# Designing a nanobody against a Rugamonas Single Cache domain 2-containing protein

Target sequence: MATGRRSALRRLMLAAAALAPALPLSAAPATTADNGTAERTLALVRRAVAHLQQVGPQRAFADFSDPRGAFVDGTLYIAVNDAVSGVNLAHGLTPKVVGNSLLELQDSDGVFVIKKLIAVGNSPNHRGWIEYKWPHPLSHQWQRKRAYTERVGGVLVTSGYFP

Starting nanobody (both chains numbered sequentially): EVQLLESGGGLVQPGGSLRLSCAASGRTPSIYYMGWFRQAPGKGREFVATISDVGSRTYYGDSVKGRFTISRDNSKNTAYLQMNSLRAEDTAVYYCAASTTAEIVMRDPNDADYWGQGTQVTVSS

Here is the predicted structure of the unmutated complex.
């Protein structure tokens, strides 16, 4: 999962001065506190799965790994991992992660995050939710994250939000 | 920019102990891993130990497991490497390293984003 220094597209909470502005210039920073929701996470993963099936892995993984692309939504992004090796194949926030095996990565509580994702992908439904701790992209504090993963062929397509 | 300031090296007899310190300073992104690599003459940088920022997750190279202990004091942005039962083959320049990528446990020199200048450890009679 990513930790990143996201740029100002999703920035700090704002004090609401309820004047009658011509255009809401200061309304943009509301998305910088966007922790996501279960509904938006599920929708993003399903859209990514459909895209992968439509355009194939080479194009889809490139699209998922574009931090300014269609598969980054506030703090939500797509990560794709090999369902056996745990090697990251796409990452919407941090391109450096691509190509690394993440099998032995542990969160702040000692949870093996990728092994947990793999277990869900190997479950009868090949999809589901897990929880673990992860740094929030803005605060960089380890906090509870809920992730939805779906296995497509040999890969896991995952996104998560901060409840 | 992060700067890593190392201390604690020196000359020690076999079986002895040393403690290395590495203080991170400067305008820092979050440092998710701090650790040490070492380089003996004519060799590449070998992984020694890495510690995460929270949860005290520690990782050790096979050659030092059980003899070295890494710890971290986040209030001082400082990591410590306690080196016990030192052997001649532990002689090397020890480089502090830091990584700002939470997904990748820092076990390879290419995983590091920042490096200290190195401190010499010599284990000799």
């Amino acid at each position: 999962m990513a930790t990143g220094r996201r740029s100002a597209l999703r920035r700090l909470m704002l004090a609401a001065a309820a004047l009658a502005p011509a255009l809401p210039l200061s309304a943009a920073p509301a998305t910088t506190a966007d922790n996501g929701t279960a509904e938006r996470t599920l929708a993003l993963v399903r859209r990514a799965v459909a895209h992968l099936q439509q355009v194939g892995p080479q194009r889809a993984f490139a699209d998922f790994s574009d931090p300014r692309g269609a598969f980054v939504d506030g703090t939500l992004y797509i990560a794709v991992n090999d369902a056996v090796s745990g090697v990251n194949l796409a990452h919407g926030l941090t391109p450096k992660v691509v190509g690394n095996s993440l099998l032995e990565l542990q969160d702040s509580d000692g949870v093996f995050v990728i092994k947990k994702l793999i277990a869900v992908g190997n479950s009868p439904n090949h999809r589901g939710w897990i929880e673990y701790k992860w740094p929030h992209p803005l605060s960089h504090q380890w906090q509870r994250k809920r992730a939805y993963t779906e296995r497509v062929g040999g890969v896991l397509v995952t996104s998560g939000y901060f409840p | 920019e992060v700067q890593l300031l190392e201390s604690g090296g020196g000359l020690v007899q076999p079986g002895g102990s040393l403690r290395l310190s590495c203080a991170a300073s400067g305008r820092t992104p979050s440092i998710y891993y701090m650790g040490w690599f070492r380089q003996a003459p004519g060799k590449g940088r070998e992984f020694v130990a890495t510690i995460s920022d929270v949860g005290s997750r520690t990782y050790y190279g096979d050659s030092v497991k059980g003899r070295f202990t890494i710890s971290r004091d986040n209030s001082k942005n400082t990591a410590y490497l306690q080196m016990n039962s030192l052997r001649a083959e532990d002689t090397a320049v020890y480089y502090c390293a830091a990584s700002t990528t939470a997904e990748i446990v820092m076990r390879d020199p290419n995983d590091a984003d920042y490096w200290g200048q190195g401190t010499q450890v010599t284990v000799s009679s």

All structures and outcomes here are computed predictions, and none has been tested by experiment.

## CDR3 and its neighbours

Problem: Would Glu103Asn in CDR3 improve the predicted binding of the starting design, our first template?

Solution: No, it is a large setback. Glu103 hydrogen-bonds to target His91 and rests against Val97 and Trp134. With the shorter, uncharged asparagine, no reliable binding arrangement emerges, suggesting that reach, charge or both matter.

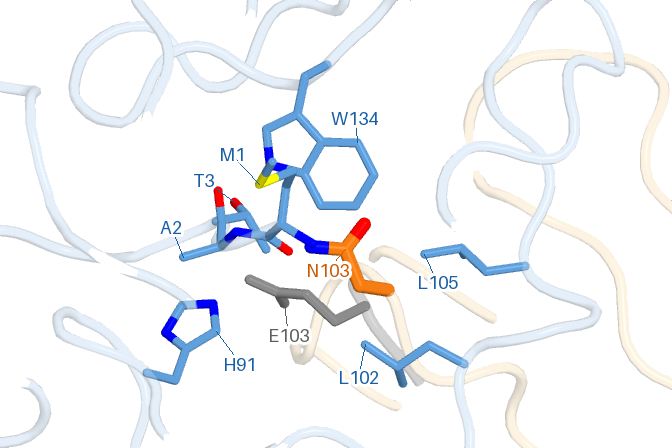
Glu103Asn overlaid on the template's pose near target His91 and Trp134, with the old side chain gray, the new orange and target residues blue. Only one of the repeated predictions is pictured each time, with dashes for its possible hydrogen bonds; the discussion ignores those that don't recur across predictions.

Problem: Does Ser30Tyr/Tyr59His/Thr100Gln, spanning all three CDRs, favour predicted binding or disfavour it?

Solution: It strongly disfavours it. In the template, Ser30 lies against target His140, Tyr59 grazes Gln106, and Thr100 has no consistent partner. This candidate cannot be placed with confidence, and no single swap can be blamed.

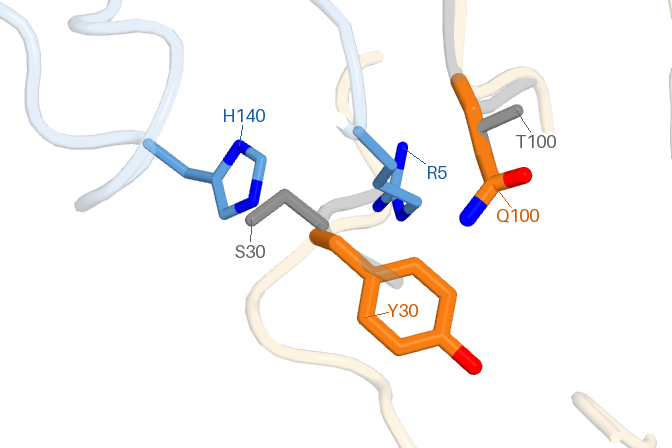
Ser30Tyr and Thr100Gln overlaid on the template's pose, with target Arg5 and His140.

Problem: Is the modelled interaction likely to be reinforced by Tyr32Leu/Tyr59His/Ala102Phe/Asp113Gly?

Solution: No, it is likely undermined severely. The swaps remove Tyr32's hydrogen bond to target His140 and Asp113's salt bridge with Lys96, and put a bulky ring where Ala102 fits against Trp134 and Pro135. Any of these could explain why the pose becomes uncertain.

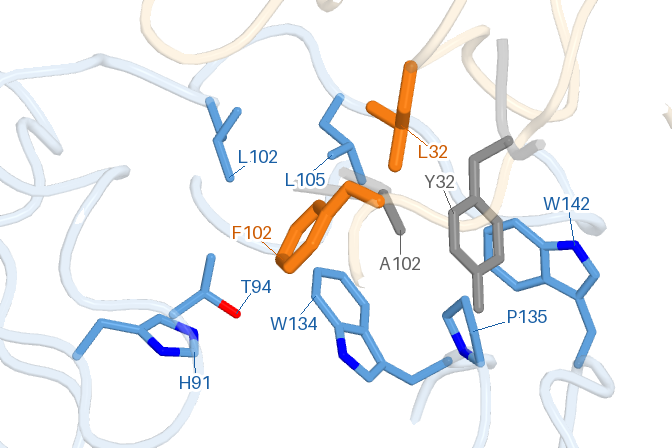
Ala102Phe and Tyr32Leu, with target Trp134, Pro135 and Trp142.

## The CDR2 side and CDR1

Problem: Does Gly55Arg/Arg57Lys/Ser99Asp/Val105Ile weaken the predicted interaction?

Solution: No, it tightens, and this candidate becomes the template. Gly55 only brushed target Ser108, whereas arginine extends along Ser108, Asp109 and Gly110, plausibly suiting this acidic loop. Lys57 gives up Arg57's hydrogen bond to Gln106. In CDR3, Asp99 approaches target Lys96, and Ile105 meets Glu104 where valine met Leu105. The gain belongs to the set.

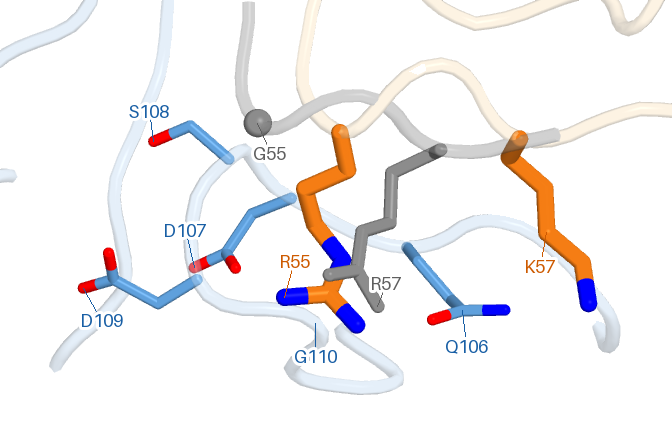
Gly55Arg and Arg57Lys beside the target loop from Gln106 to Gly110.

Problem: Does Tyr32Ser in CDR1 compromise predicted binding relative to the template?

Solution: Yes, it compromises it. The tyrosine ring lies against target Pro135 and Trp142, while serine holds neither. Binder Ala102 also loses Trp134, and Glu103 loses Val97. New hydrogen bonds from binder Tyr59 and Thr101 do not compensate, so the ring seems to help seat the neighbouring CDR3.

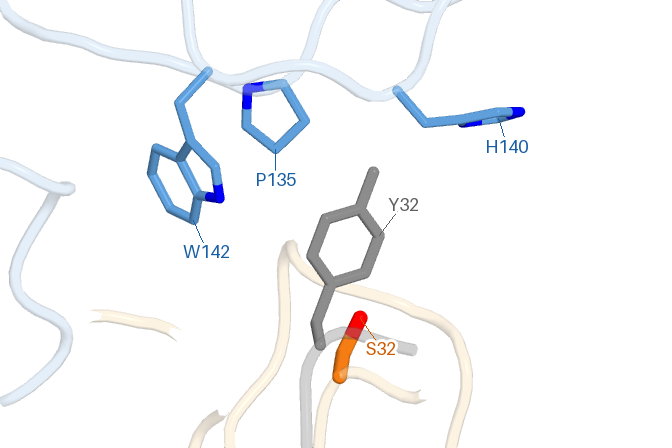
Tyr32Ser, with target Pro135, His140 and Trp142.

Problem: Would adopting Ser52Tyr/Asp53Glu/Ile105Val improve our predicted binding?

Solution: No, it is a setback. In CDR2, Tyr52 adds a hydrogen bond to the backbone of target Gln106, and Glu53 keeps the one to Trp142. However, the smaller Val105 lets go of target Glu104, and binder Ala102 leaves Pro135. The lost packing may outweigh the added bond.

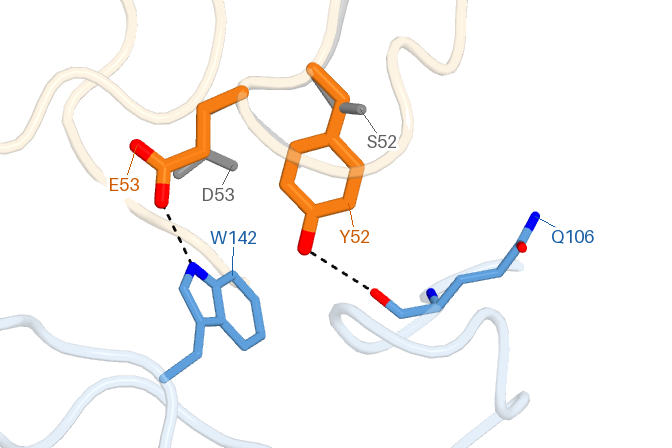
Ser52Tyr and Asp53Glu, with target Gln106 and Trp142.

## Facing the target's strands and helix

Problem: Does Tyr32Asn/Arg55Lys/Glu103Tyr/Arg107Tyr favour binding in the model?

Solution: It disfavours it heavily, leaving no dependable pose. Binder Arg107 had no regular partner, but the other swaps disturb three contact sites at once: Tyr32 on target Pro135 and Trp142, Arg55 along the acidic loop, and Glu103 at His91.

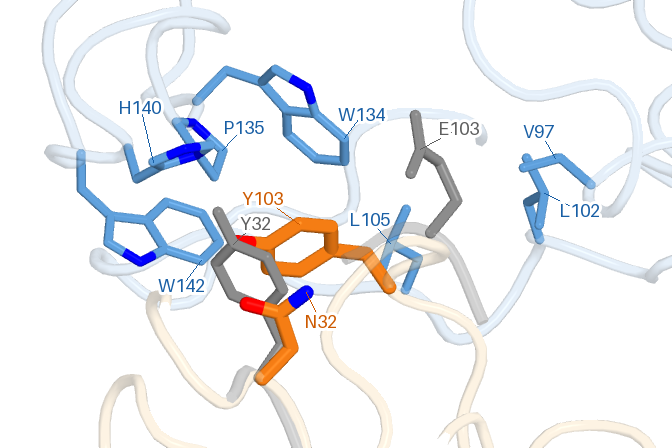
Glu103Tyr and Tyr32Asn overlaid on the template's pose, with target Val97, Trp134, Pro135 and Trp142.

Problem: Is Glu103Ser likely to reinforce the computed interaction?

Solution: No, it is likely undermined badly, and the pose is again uncertain. Serine can hydrogen-bond, but is probably too short to reach target His91 or cover Val97 and Trp134 as glutamate does. As with asparagine, polarity alone appears insufficient.

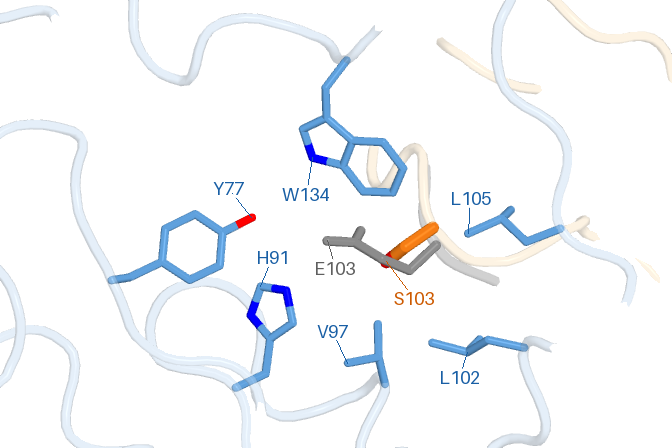
Glu103Ser, with target His91, Val97 and Trp134.

Problem: Does Ser30Asp/Tyr32Phe/Ile104Thr weaken the modelled interaction?

Solution: Yes, it weakens it. Asp30 gains a hydrogen bond to target His140, Phe32 keeps Pro135 and Trp142, and Thr104 still meets Lys96, Val97 and Asn100. Binder Ala102 loses Trp134, though other CDR3 contacts appear. Threonine offers less nonpolar surface than isoleucine, but the contacts do not clearly explain the decline.

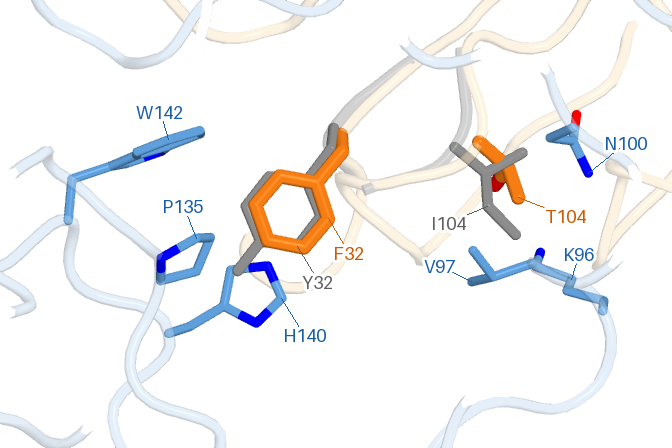
Ile104Thr and Tyr32Phe, with the template overlaid on the new pose near target Lys96, Val97, Asn100, Pro135 and Trp142.

## CDR2 and the acidic loop

Problem: Does Ser52Met compromise predicted binding?

Solution: No, it is an improvement and becomes the template. Serine made no lasting contact, whereas methionine reaches target Asp107 and Trp142, and binder Arg55 gains a hydrogen bond to Gln106. A flexible, nonpolar side chain seems to fill the space between loop and strand.

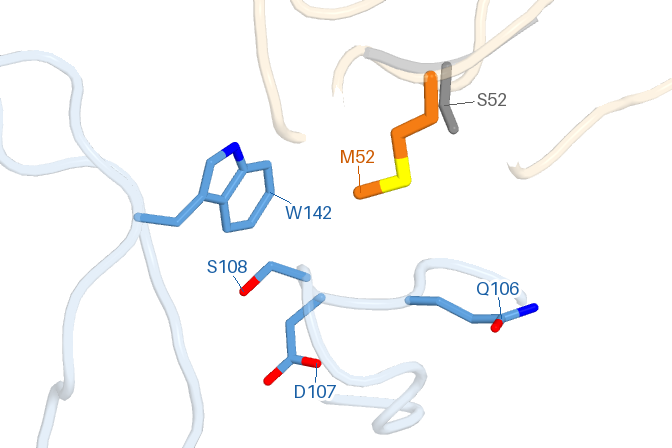
Ser52Met, with target Gln106, Asp107, Ser108 and Trp142.

Problem: Would moving to Tyr33Val/Asp53Val/Lys57Asn/Ile104Lys improve predicted binding?

Solution: No, it is a major setback, with no trustworthy pose. Tyr33 and Lys57 only skimmed the target, while Asp53 hydrogen-bonded to its Trp142. Lys104 would bring a positive charge to where isoleucine lay against target Lys96 and Val97, a plausible but unisolated cause.

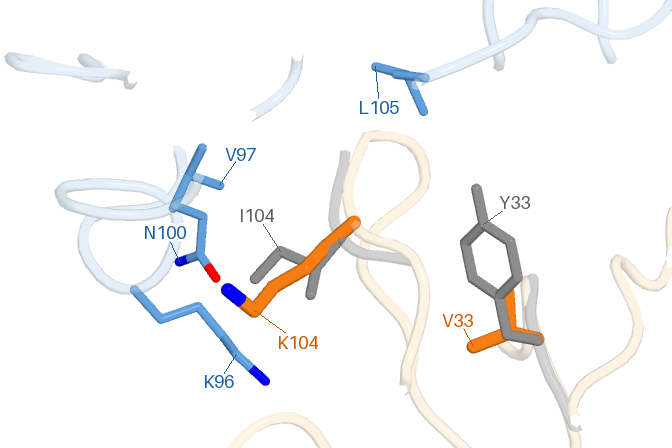
Ile104Lys and Tyr33Val overlaid on the template's pose, with target Lys96, Val97, Asn100 and Leu105.

Problem: Does Asp53Glu alone favour predicted binding or disfavour it?

Solution: Neither, it seems, so the template stays. Both acids hydrogen-bond to target Trp142, and the extra length appears tolerated. This suggests that the earlier setback containing this swap owed more to Ser52Tyr or Ile105Val.

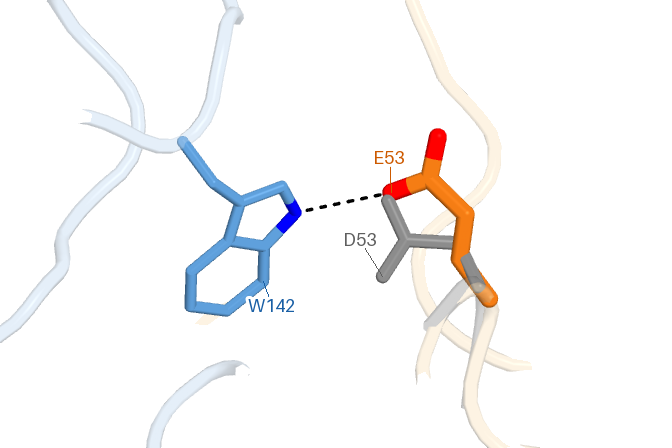
Asp53Glu beside target Trp142.

Problem: Is the modelled interaction likely to be reinforced by Arg55Gly/Met106Pro/Asp108Ser?

Solution: No, it is likely undermined. Arg55 hydrogen-bonds to target Gln106 and the Asp107 backbone and covers Ser108 through Gly110. Glycine retains only a glancing contact with Ser108. Binder positions 106 and 108 have no stable partner before or after, making arginine's loss the likeliest cause, although proline could also reshape CDR3.

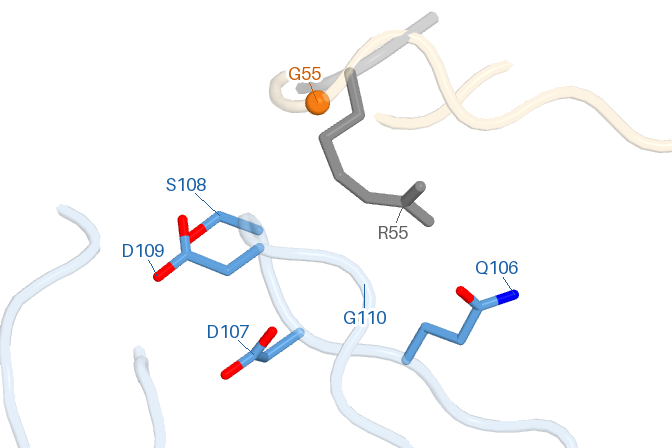
Arg55Gly beside the target loop from Gln106 to Gly110.

Problem: Does Arg55Gly/Lys57Arg/Glu103Ile/Ile104Phe weaken the predicted interaction?

Solution: Yes, drastically, and no convincing pose remains. Positions 55 and 57 revert to their starting residues, which supported a pose, so suspicion falls on CDR3. Ile103 cannot hydrogen-bond to target His91, and Phe104 may crowd Lys96, Val97 and Asn100.

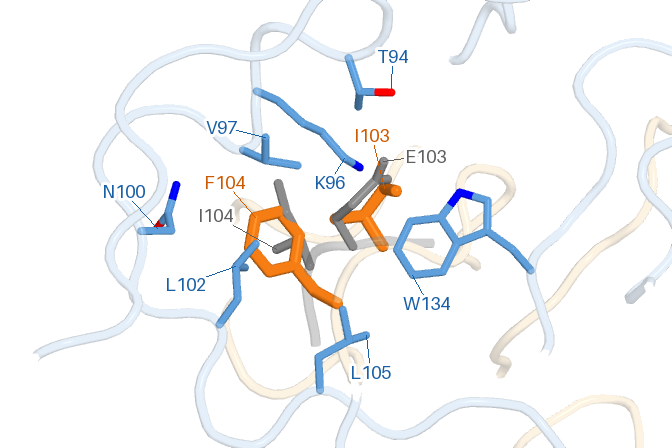
Glu103Ile and Ile104Phe, with target Lys96, Val97, Asn100 and Trp134.

## The edges of the interface

Problem: Does Pro29Met/Asp53Met/Asp111Gln compromise predicted binding relative to the template?

Solution: No, it improves it and is carried forward. In CDR1, Met29 reaches target His140, which proline did not. In CDR3, Gln111 keeps the backbone hydrogen bond to target Lys96 and adds a bond to Asn100. Binder Tyr32 regains its bond to His140, and Ala102 meets Trp142. Together these seem to outweigh losing Asp53's bond to Trp142 and Arg55's contact with Asp109 and Gly110.

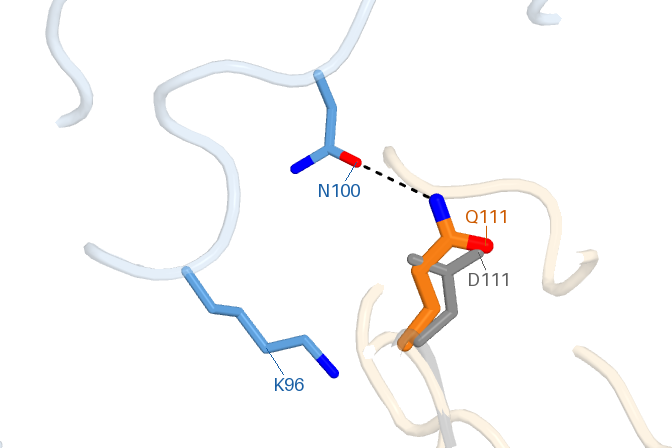
Asp111Gln, with target Lys96 and Asn100.

Problem: Would Met29Phe improve on the template's predicted binding?

Solution: No, it is a lateral change, and methionine stays. Both side chains lie against target His140, so an aromatic ring appears to add nothing.

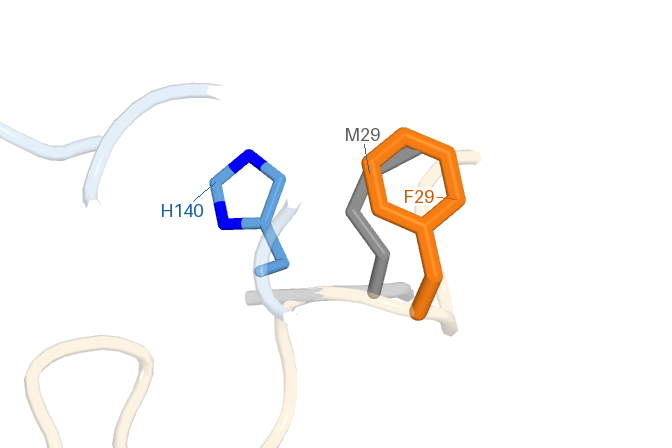
Met29Phe beside target His140.

## What this target wants

The best design carries Pro29Met/Ser52Met/Asp53Met/Gly55Arg/Arg57Lys/Ser99Asp/Val105Ile/Asp111Gln. It is predicted to bind far better than the start, with a confidently modelled interface.

Final sequence: EVQLLESGGGLVQPGGSLRLSCAASGRTMSIYYMGWFRQAPGKGREFVATIMMVRSKTYYGDSVKGRFTISRDNSKNTAYLQMNSLRAEDTAVYYCAADTTAEIIMRDPNQADYWGQGTQVTVSS

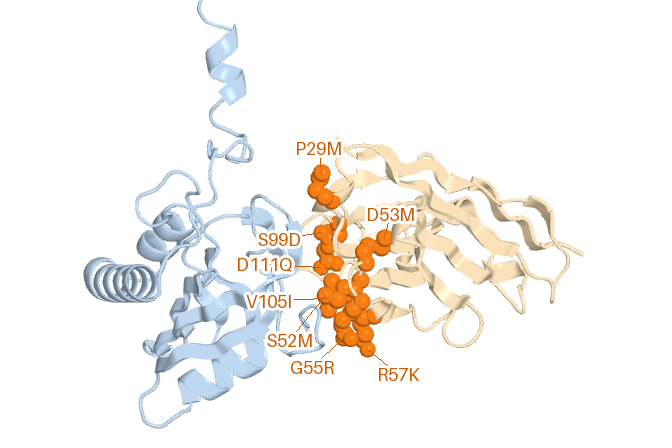
The final complex, with the target pale blue, the binder pale orange and side chains differing from the start as orange spheres.

In CDR3, the predictions favour glutamate at 103, bonding to target His91 beside Val97 and Trp134. They favour keeping a small Ala102 against the target's tryptophans and nonpolar Ile104 against its helix, though neither was varied alone. Target Lys96 is met by salt bridges from binder Asp99 and Asp113 and by the backbone of Gln111, which also bonds to target Asn100.

In CDR1, they favour Tyr32 against target Pro135, His140 and Trp142, with methionine or phenylalanine at 29 covering His140. In CDR2, they favour Met52 between target Asp107 and Trp142, and a long, hydrogen-bonding Arg55 along the acidic loop. The hydrogen bond from binder position 53 appears dispensable.

The predictions argue most clearly against replacing Glu103 with a short, neutral residue or removing the ring at 32. With less certainty, they also discourage glycine at 55 and a positive charge or extra bulk at 104.